Target, an ESAT-6-like protein from Mycobacteriaceae: MSQIRHSFAAIEGQLAEMTGTVAVLTAKREEMDSELTTWTNYWHGDAHEAANQFSRRVTSTLDNVITATNNYIKKANIANEEMRAQEATNAAQWA

Starting binder, a 113-residue nanobody: EVQLVESGGGVVQPGGSLRLSCVASRIIFRDFYMAWYRQTPGNQRDWLATIAVGGLTLYADSVKGRFTVSRDNAKNTVYLQMNSLRPEDTALYYCRDKLYDYWGQGTLVTVSS

Structure prediction before any mutation:
């Protein structure tokens, strides 16, 4: 019984660490949106256009990483919840 | 299904305080991250704060030092304590489950004298 509990806890710990990491990335990404909007309002010309294109590439890359990480965490969390529900069903059968 | 319900909004004078609550109906991992946003008419929702696993909290510069996000896992609730409120804090405040991308209905905060 303790080994089964330990395996779930290890999975949950890994998912929690990944969630903390993606939360930091998401906050940084959202701060970049605010900063870029401010810059767009004050800059014009060819240098502004090049900075915008670079910024869109950086934010697009961050969005891809965040989306992929969230999808992985979501799928792992669903699988872990299904395993917990199966364990609860098994425990009820022992009564 | 996950449902997020905000409460605690109201009318308050400048310099005042409010505490917003966000109750979640379903949580798979209560330590997963939740965030607060606000929206004024004609504008996009602005991120304010995030609370994640291990008590990690993150704040937008515009509210750092005035707002505090916290969590009560036993009640499936996330709080936003708002102090030193200003007229520019007047907005509709939303909570969001960032992992599953669910939003609440919002709770209105009006700061006026």
């Amino acid at each position: 019984m303790s080994q089964i509990r330990h395996s779930f806890a290890a999975i949950e710990g890994q998912l929690a660490e990944m969630t903390g990491t993606v939360a930091v990335l998401t906050a940084k990404r959202e701060e970049m949106d605010s900063e870029l909007t401010t810059w767009t309002n004050y800059w014009h010309g060819d240098a502004h256009e090049a900075a915008n294109q670079f910024s869109r590439r950086v934010t697009s890359t961050l969005d891809n990483v965040i989306t992929a990480t969230n999808n992985y965490i979501k799928k792992a969390n669903i699988a872990n919840e299904e395993m917990r529900a199966q364990e609860a069903t098994n425990a009820a059968q022992w009564a | 299904e996950v449902q997020l319900v905000e409460s605690g909004g109201g009318v308050v004078q400048p310099g005042g305080s409010l505490r917003l609550s966000c109750v979640a109906s379903r949580i798979i991992f209560r330590d997963f991250y939740m965030a607060w946003y606000r929206q004024t008419p004609g504008n996009q929702r602005d991120w304010l704060a995030t609370i994640a696993v291990g008590g990690l909290t993150l704040y937008a510069d515009s509210v750092k030092g005035r707002f505090t996000v916290s969590r009560d896992n036993a009640k499936n609730t996330v709080y936003l304590q708002m102090n030193s409120l200003r007229p520019e804090d007047t907005a509709l405040y939303y909570c969001r489950d960032k992992l599953y991308d669910y939003w609440g209905q919002g709770t209105l905060v009006t700061v006026s004298s």

The site lay on the target's helices, chiefly from E12 to E31 and from I66 to E81, and mixed hydrophobic, polar and charged side chains. Residues are numbered sequentially along each chain, not by an antibody scheme. All structures and binding outcomes were computed rather than measured, and reflect how a model judged each variant's interface. Each round made swaps in the running best, initially the starting binder.

## Round 1

L56I/Y100I changed the binder's CDR2 and CDR3 loops. The starting binder could not be placed reliably on the target, so the old contacts were unknown. Compared with it, the variant showed a predicted loss of affinity. Its position was uncertain too, leaving no structural explanation.

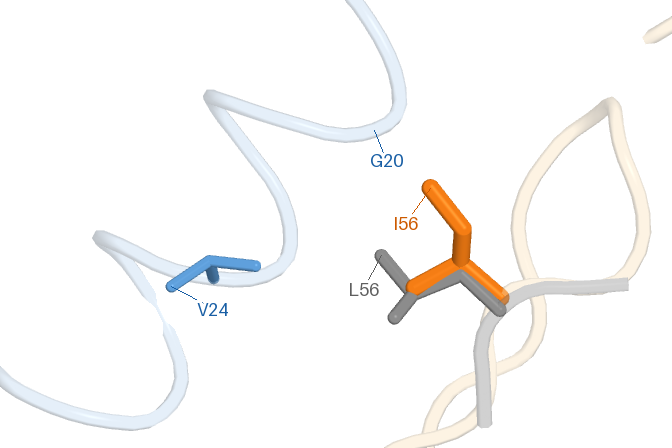
L56I near target G20 and V24, with the old side chain gray, the new one orange and target residues blue. Only one of the repeated predictions is pictured each time, with dashes for its possible hydrogen bonds; the discussion ignores those that don't recur across predictions.

## Round 2

F29S/K98L removed an aromatic ring from CDR1 and a positive charge from CDR3, neither with known contacts. The variant was predicted to bind more tightly and became the running best. It now had a credible pose, with L98's backbone hydrogen-bonded to target N70, while S29 made no consistent contact. Either swap could have helped.

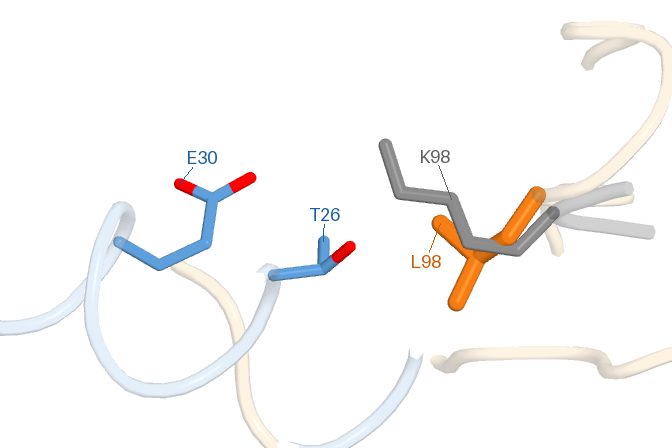
K98L beside target T26 and E30.

## Round 3

D31S/L99Q replaced CDR1's D31, which touched target I73 and hydrogen-bonded to N77, and CDR3's L99, which lay against N70, I73 and K74. The variant was expected to bind far less tightly, and its pose became uncertain. Polar glutamine may have suited that partly greasy patch poorly, though the swaps could not be separated.

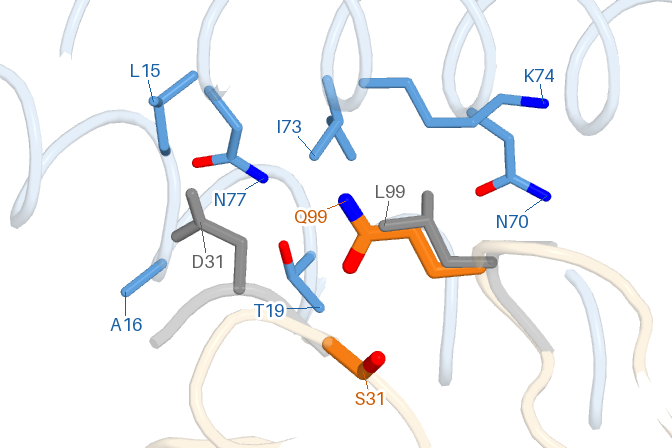
D31S/L99Q laid onto the earlier pose, near target N70, I73, K74 and N77.

## Round 4

Y33H changed a CDR1 tyrosine that rested on target T19, V22 and A23 and hydrogen-bonded to N70. Predicted affinity fell sharply, and no reliable pose remained. Tyrosine bridged two helical stretches with its ring and hydroxyl, and the shorter, more polar histidine probably could not.

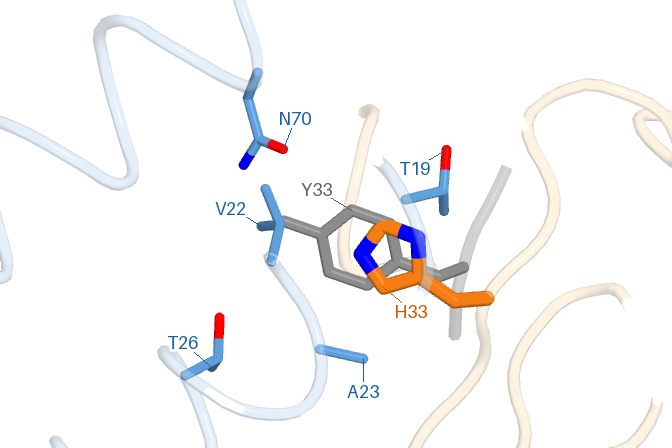
Y33H among target T19, V22, A23, T26 and N70.

## Round 5

R30S shortened a CDR1 arginine that formed a salt bridge with target E12. Against the running best, the variant showed a computed loss of affinity. It could no longer be placed with confidence. Serine lacks both charge and reach, so losing the bridge was the likely cost.

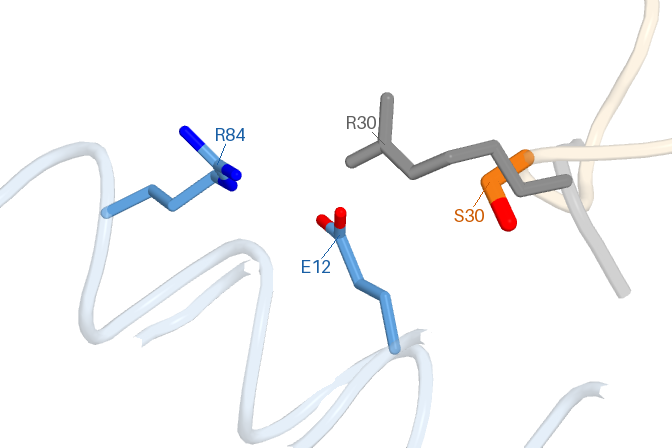
R30S near target E12 and R84.

## Round 6

L56H/L99I changed the binder leucines covering target G20 and the N70, I73, K74 patch, respectively. The prediction was much looser binding, with no dependable pose. Histidine added polarity, while isoleucine branches closer to the backbone than leucine; either might have spoiled a close fit.

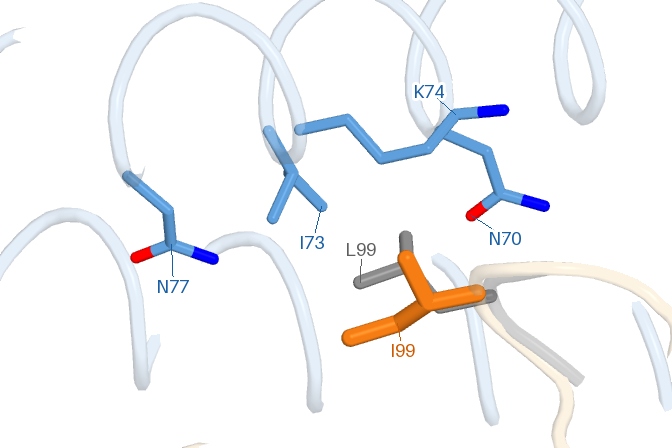
L99I laid onto the earlier pose, beside target N70, I73, K74 and N77.

## Round 7

D31I put a hydrophobic side chain in place of the binder aspartate that touched target I73 and hydrogen-bonded to N77. The variant was expected to bind far more tightly and became the running best. I31 itself made no lasting contact, but its neighbours gained packing: F32 on target L15, and Y33 on N70. The benefit therefore seemed indirect, perhaps from CDR1 settling better without the aspartate.

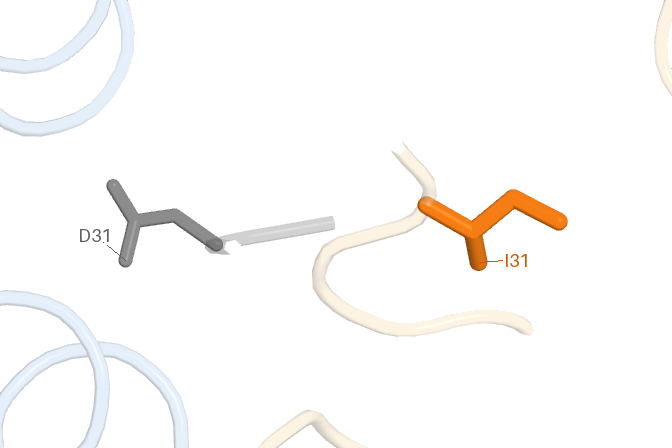
D31I with the old binder laid onto the new pose, and no target residue close enough to draw.

## Round 8

F32L/L99V shrank two binder residues: F32, which spanned target L15, I73 and N77, and L99, on N70, I73 and K74. A large loss in predicted affinity followed. L32 kept only N77, and V99 kept I73 and K74. Both remained hydrophobic, so inadequate reach was a plausible cause.

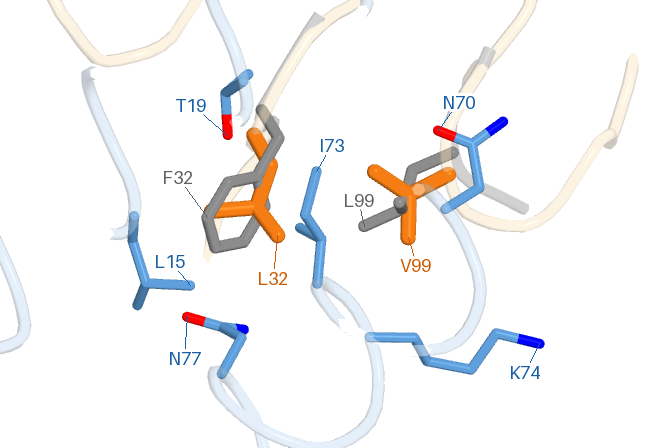
F32L/L99V near target L15, N70, I73, K74 and N77.

## Round 9

I31D/L98Q restored aspartate at binder position 31, where isoleucine had no regular partner, and replaced L98, which touched target T26 and bonded to N70 through its backbone. Modelled affinity was far below the running best. Q98 kept the backbone bond but not the T26 packing, and D31 only grazed the target. Binder F32 lost L15 and I73, and R30 lost a hydrogen bond to N77. Undoing round 7 was the likelier cause.

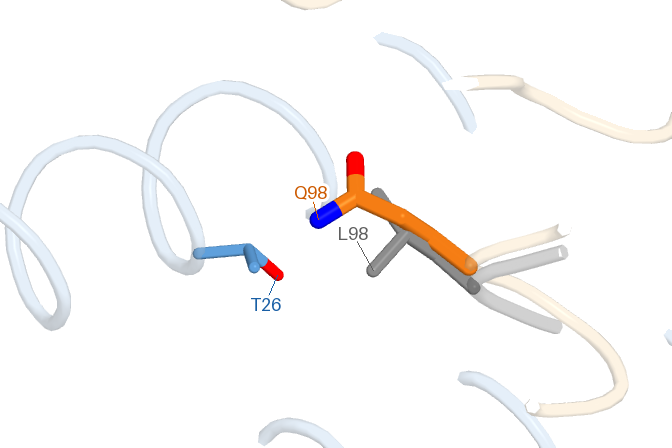
L98Q beside target T26.

## Round 10

L58S replaced a CDR2 leucine lying on target A23 and V24. The prediction was much weaker binding. S58 merely brushed V24 and A27. Binder T50 picked up A23, but the R30–N77 bond and the F32–L15 and Y33–N70 packing disappeared. Leucine's grip on this hydrophobic patch probably steadied the whole interface.

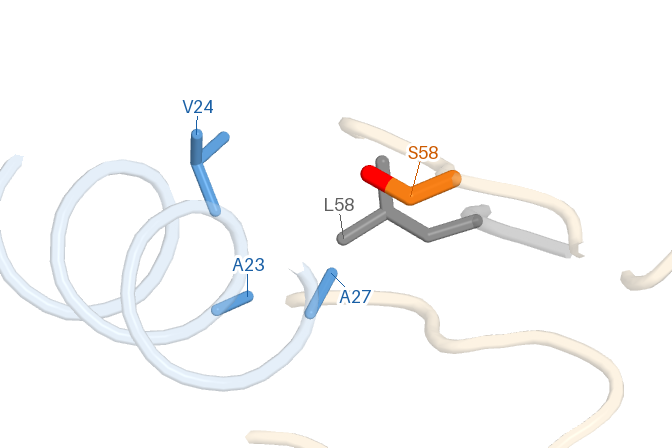
L58S near target A23, V24 and A27.

## Round 11

G55S added a side chain to a CDR2 glycine with no consistent target contact. The variant was expected to bind less tightly. S55 found no partner either, yet CDR1 shifted: I31 met target L15 and A16, F32 left L15 and I73, and R30 lost N77 and approached the like-charged R84. Glycine may have allowed a loop shape that serine disfavored.

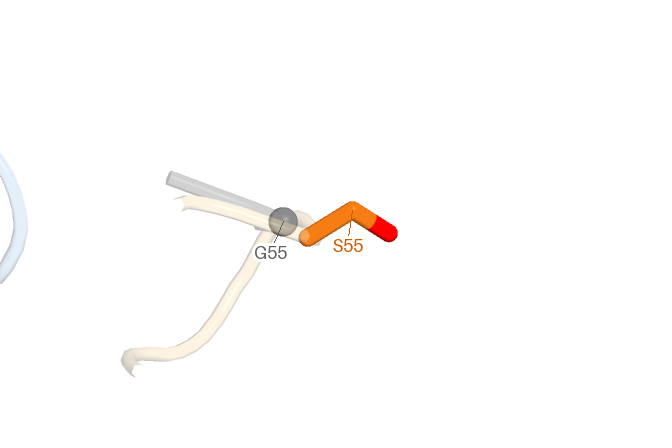
G55S, with no target residue close enough to draw.

## Round 12

F32A/Y33D removed both binder rings that covered target L15, I73 and N77 and T19, V22, A23 and N70. Computed affinity dropped steeply. A32 had no stable contact, while D33 touched only T19 and made no hydrogen bond to N70. Such short side chains presumably left the middle of the interface underfilled.

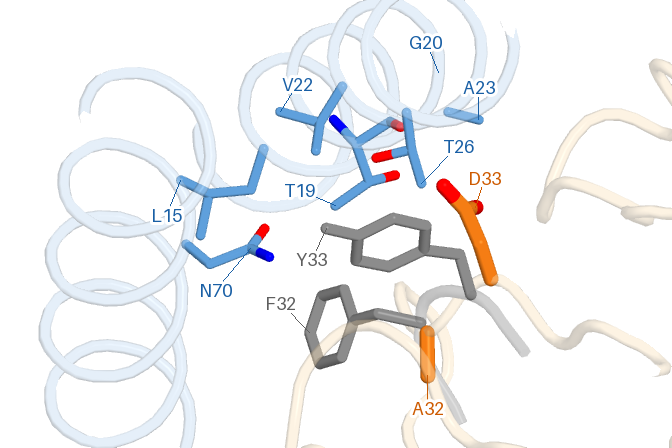
F32A/Y33D near target L15, T19, V22, A23 and N70.

## Round 13

A52Y enlarged a CDR2 alanine that lightly touched target T19 and A23. Compared with the running best, the variant showed a large predicted loss of affinity and had no trustworthy pose. There was probably no room for a ring so close to the helix.

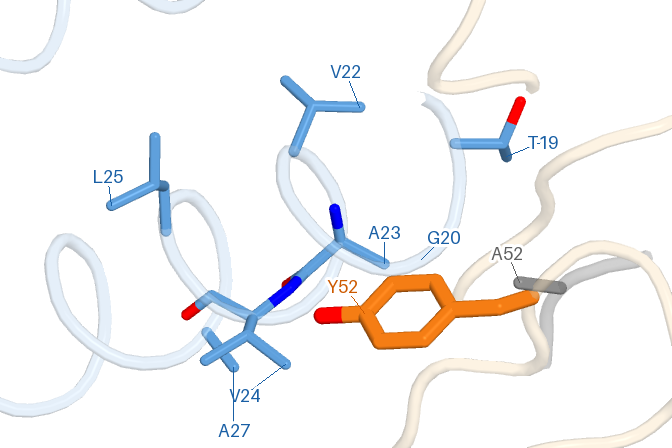
A52Y laid onto the earlier pose, near target T19, G20, A23 and V24.

## Round 14

V53W/L99Y introduced aromatics at binder V53, which sat on target A16 and T19, and L99, on N70, I73 and K74. The variant was predicted to be far looser. W53 additionally reached E12 and L15, and both new residues made backbone hydrogen bonds. However, Y99 lacked the I73 contact, F32 lost L15 and I73, and R30 moved from N77 toward R84. The added bulk seemed to displace more useful contacts than it made.

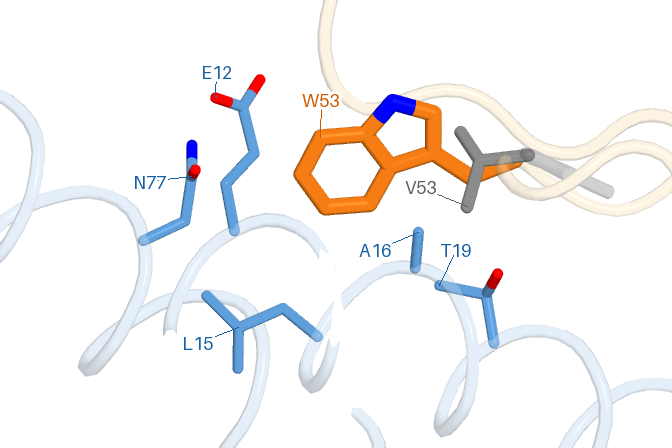
V53W among target E12, L15, A16, T19 and N77.

## Round 15

L58R/L99W replaced the binder leucines on target A23 and V24 and on N70, I73 and K74. Much weaker binding was expected, and the model could not settle on a pose. A charge on the hydrophobic patch or an oversized ring at 99 could each have been responsible.

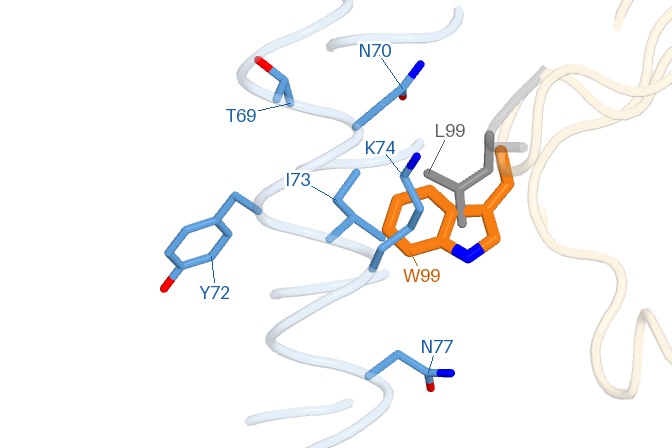
L99W laid onto the earlier pose, near target N70, I73, K74 and N77.

## Round 16

L98Q, this time alone, changed the binder leucine that touched target T26 and made a backbone bond to N70. Predicted affinity was about level with the running best, which stayed in place. Q98 lost the T26 packing but kept the bond, suggesting that the backbone mattered more than a greasy side chain. This also pointed to I31D as the cause of round 9's loss.

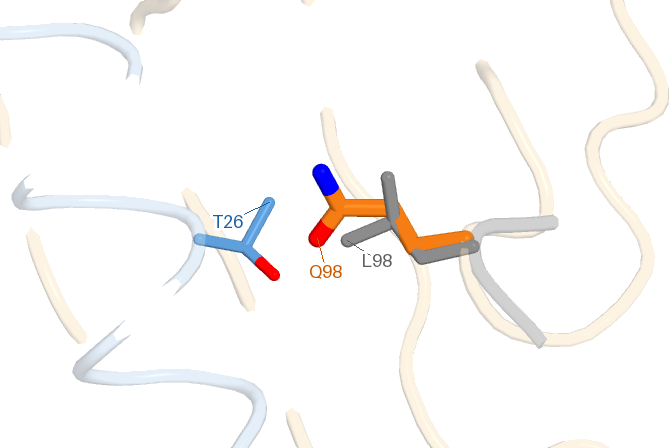
L98Q next to target T26.

## Round 17

S29T/V53L slightly enlarged binder S29, which skimmed target E81, and V53, which sat on A16 and T19. The variant showed essentially no change in computed affinity and was not carried forward. Both new residues kept the same contacts, so these positions apparently had room for a little growth.

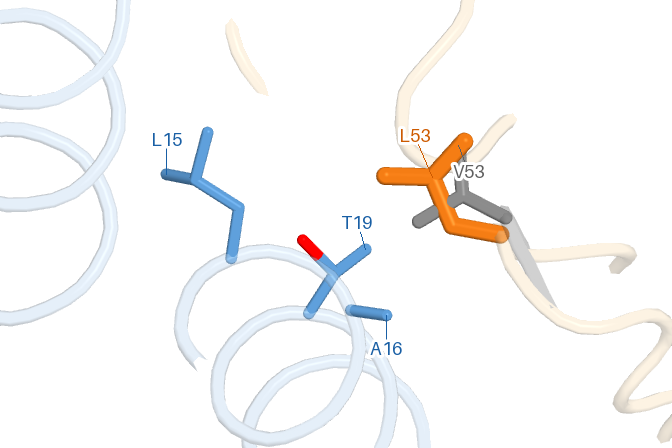
V53L beside target L15, A16 and T19.

## Round 18

L56F/L98V changed binder L56, over target G20, and L98, by T26 and N70. The prediction was far looser binding. F56 added A23, but V98 lost the backbone bond and only grazed N70. Again F32 left L15 and I73, and R30 moved from N77 toward R84. Either the larger ring or valine's branching near the backbone may have shifted the pose.

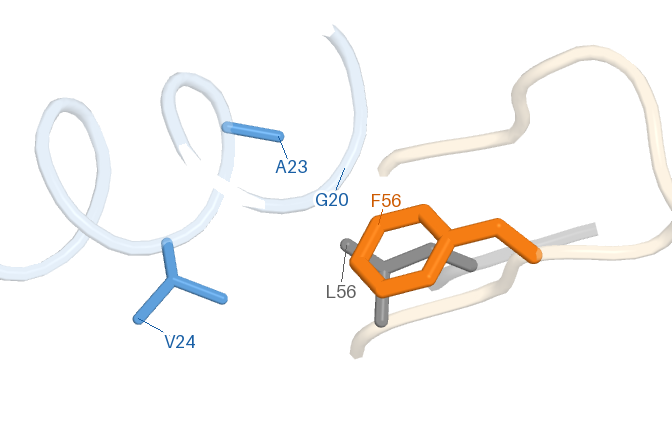
L56F near target G20, A23 and V24.

## Round 19

F32T/L99Y replaced binder F32, on target L15, I73 and N77, and L99, on N70, I73 and K74. The variant was expected to bind much less tightly, and no convincing pose emerged. Both residues had covered I73, so changing them together probably disrupted that hydrophobic anchor.

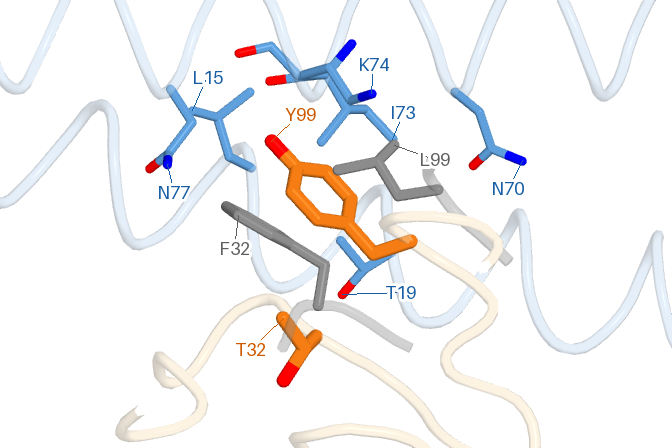
F32T/L99Y near target L15, N70, I73, K74 and N77.

## The overall best

The best design came from round 7 and carried F29S/D31I/K98L. It was predicted to bind far better than the start, with moderate confidence in its interface.

Final binder: EVQLVESGGGVVQPGGSLRLSCVASRIISRIFYMAWYRQTPGNQRDWLATIAVGGLTLYADSVKGRFTVSRDNAKNTVYLQMNSLRPEDTALYYCRDLLYDYWGQGTLVTVSS

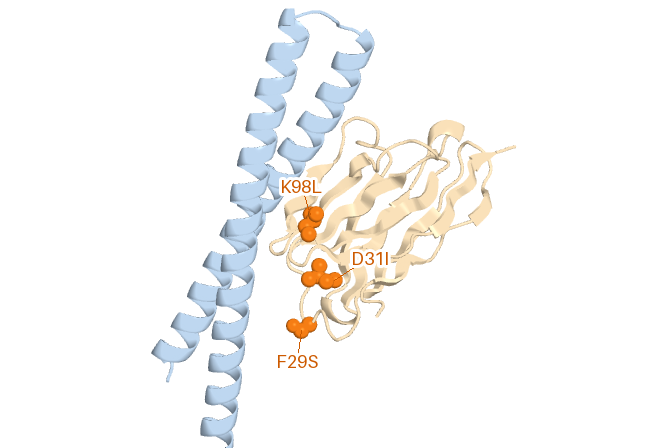
The final complex, with the target pale blue, the binder pale orange and side chains that differ from the start as orange spheres.

## What this target wants

The predictions favored an aromatic and hydrophobic core in the binder. Y33 bridged target T19, V22 and A23 to N70, and L58 covered A23 and V24; single swaps at either were very costly. F32 spanned L15, I73 and N77, and L99 lay on N70, I73 and K74. Every variant changing either fared much worse, though always with a second swap present. The same caveat applied to the preference for leucine at 56, over G20.

Around that core, the predictions favored arginine at binder position 30 to meet target E12 and N77, and a backbone at 98 able to bond to N70, with leucine or glutamine serving about equally. Valine or leucine suited 53. Binder Y37, W47 and R96 also met target E30, the last through a salt bridge, but were never varied.

The predictions argued against aspartate at binder position 31, where isoleucine did much better, bulk at 52, and replacing G55 with serine. Extra contacts did not compensate for a disturbed CDR1: weaker variants repeatedly lost F32's packing on target L15 and R30's bond to N77, so the predictions favored designs that preserved both.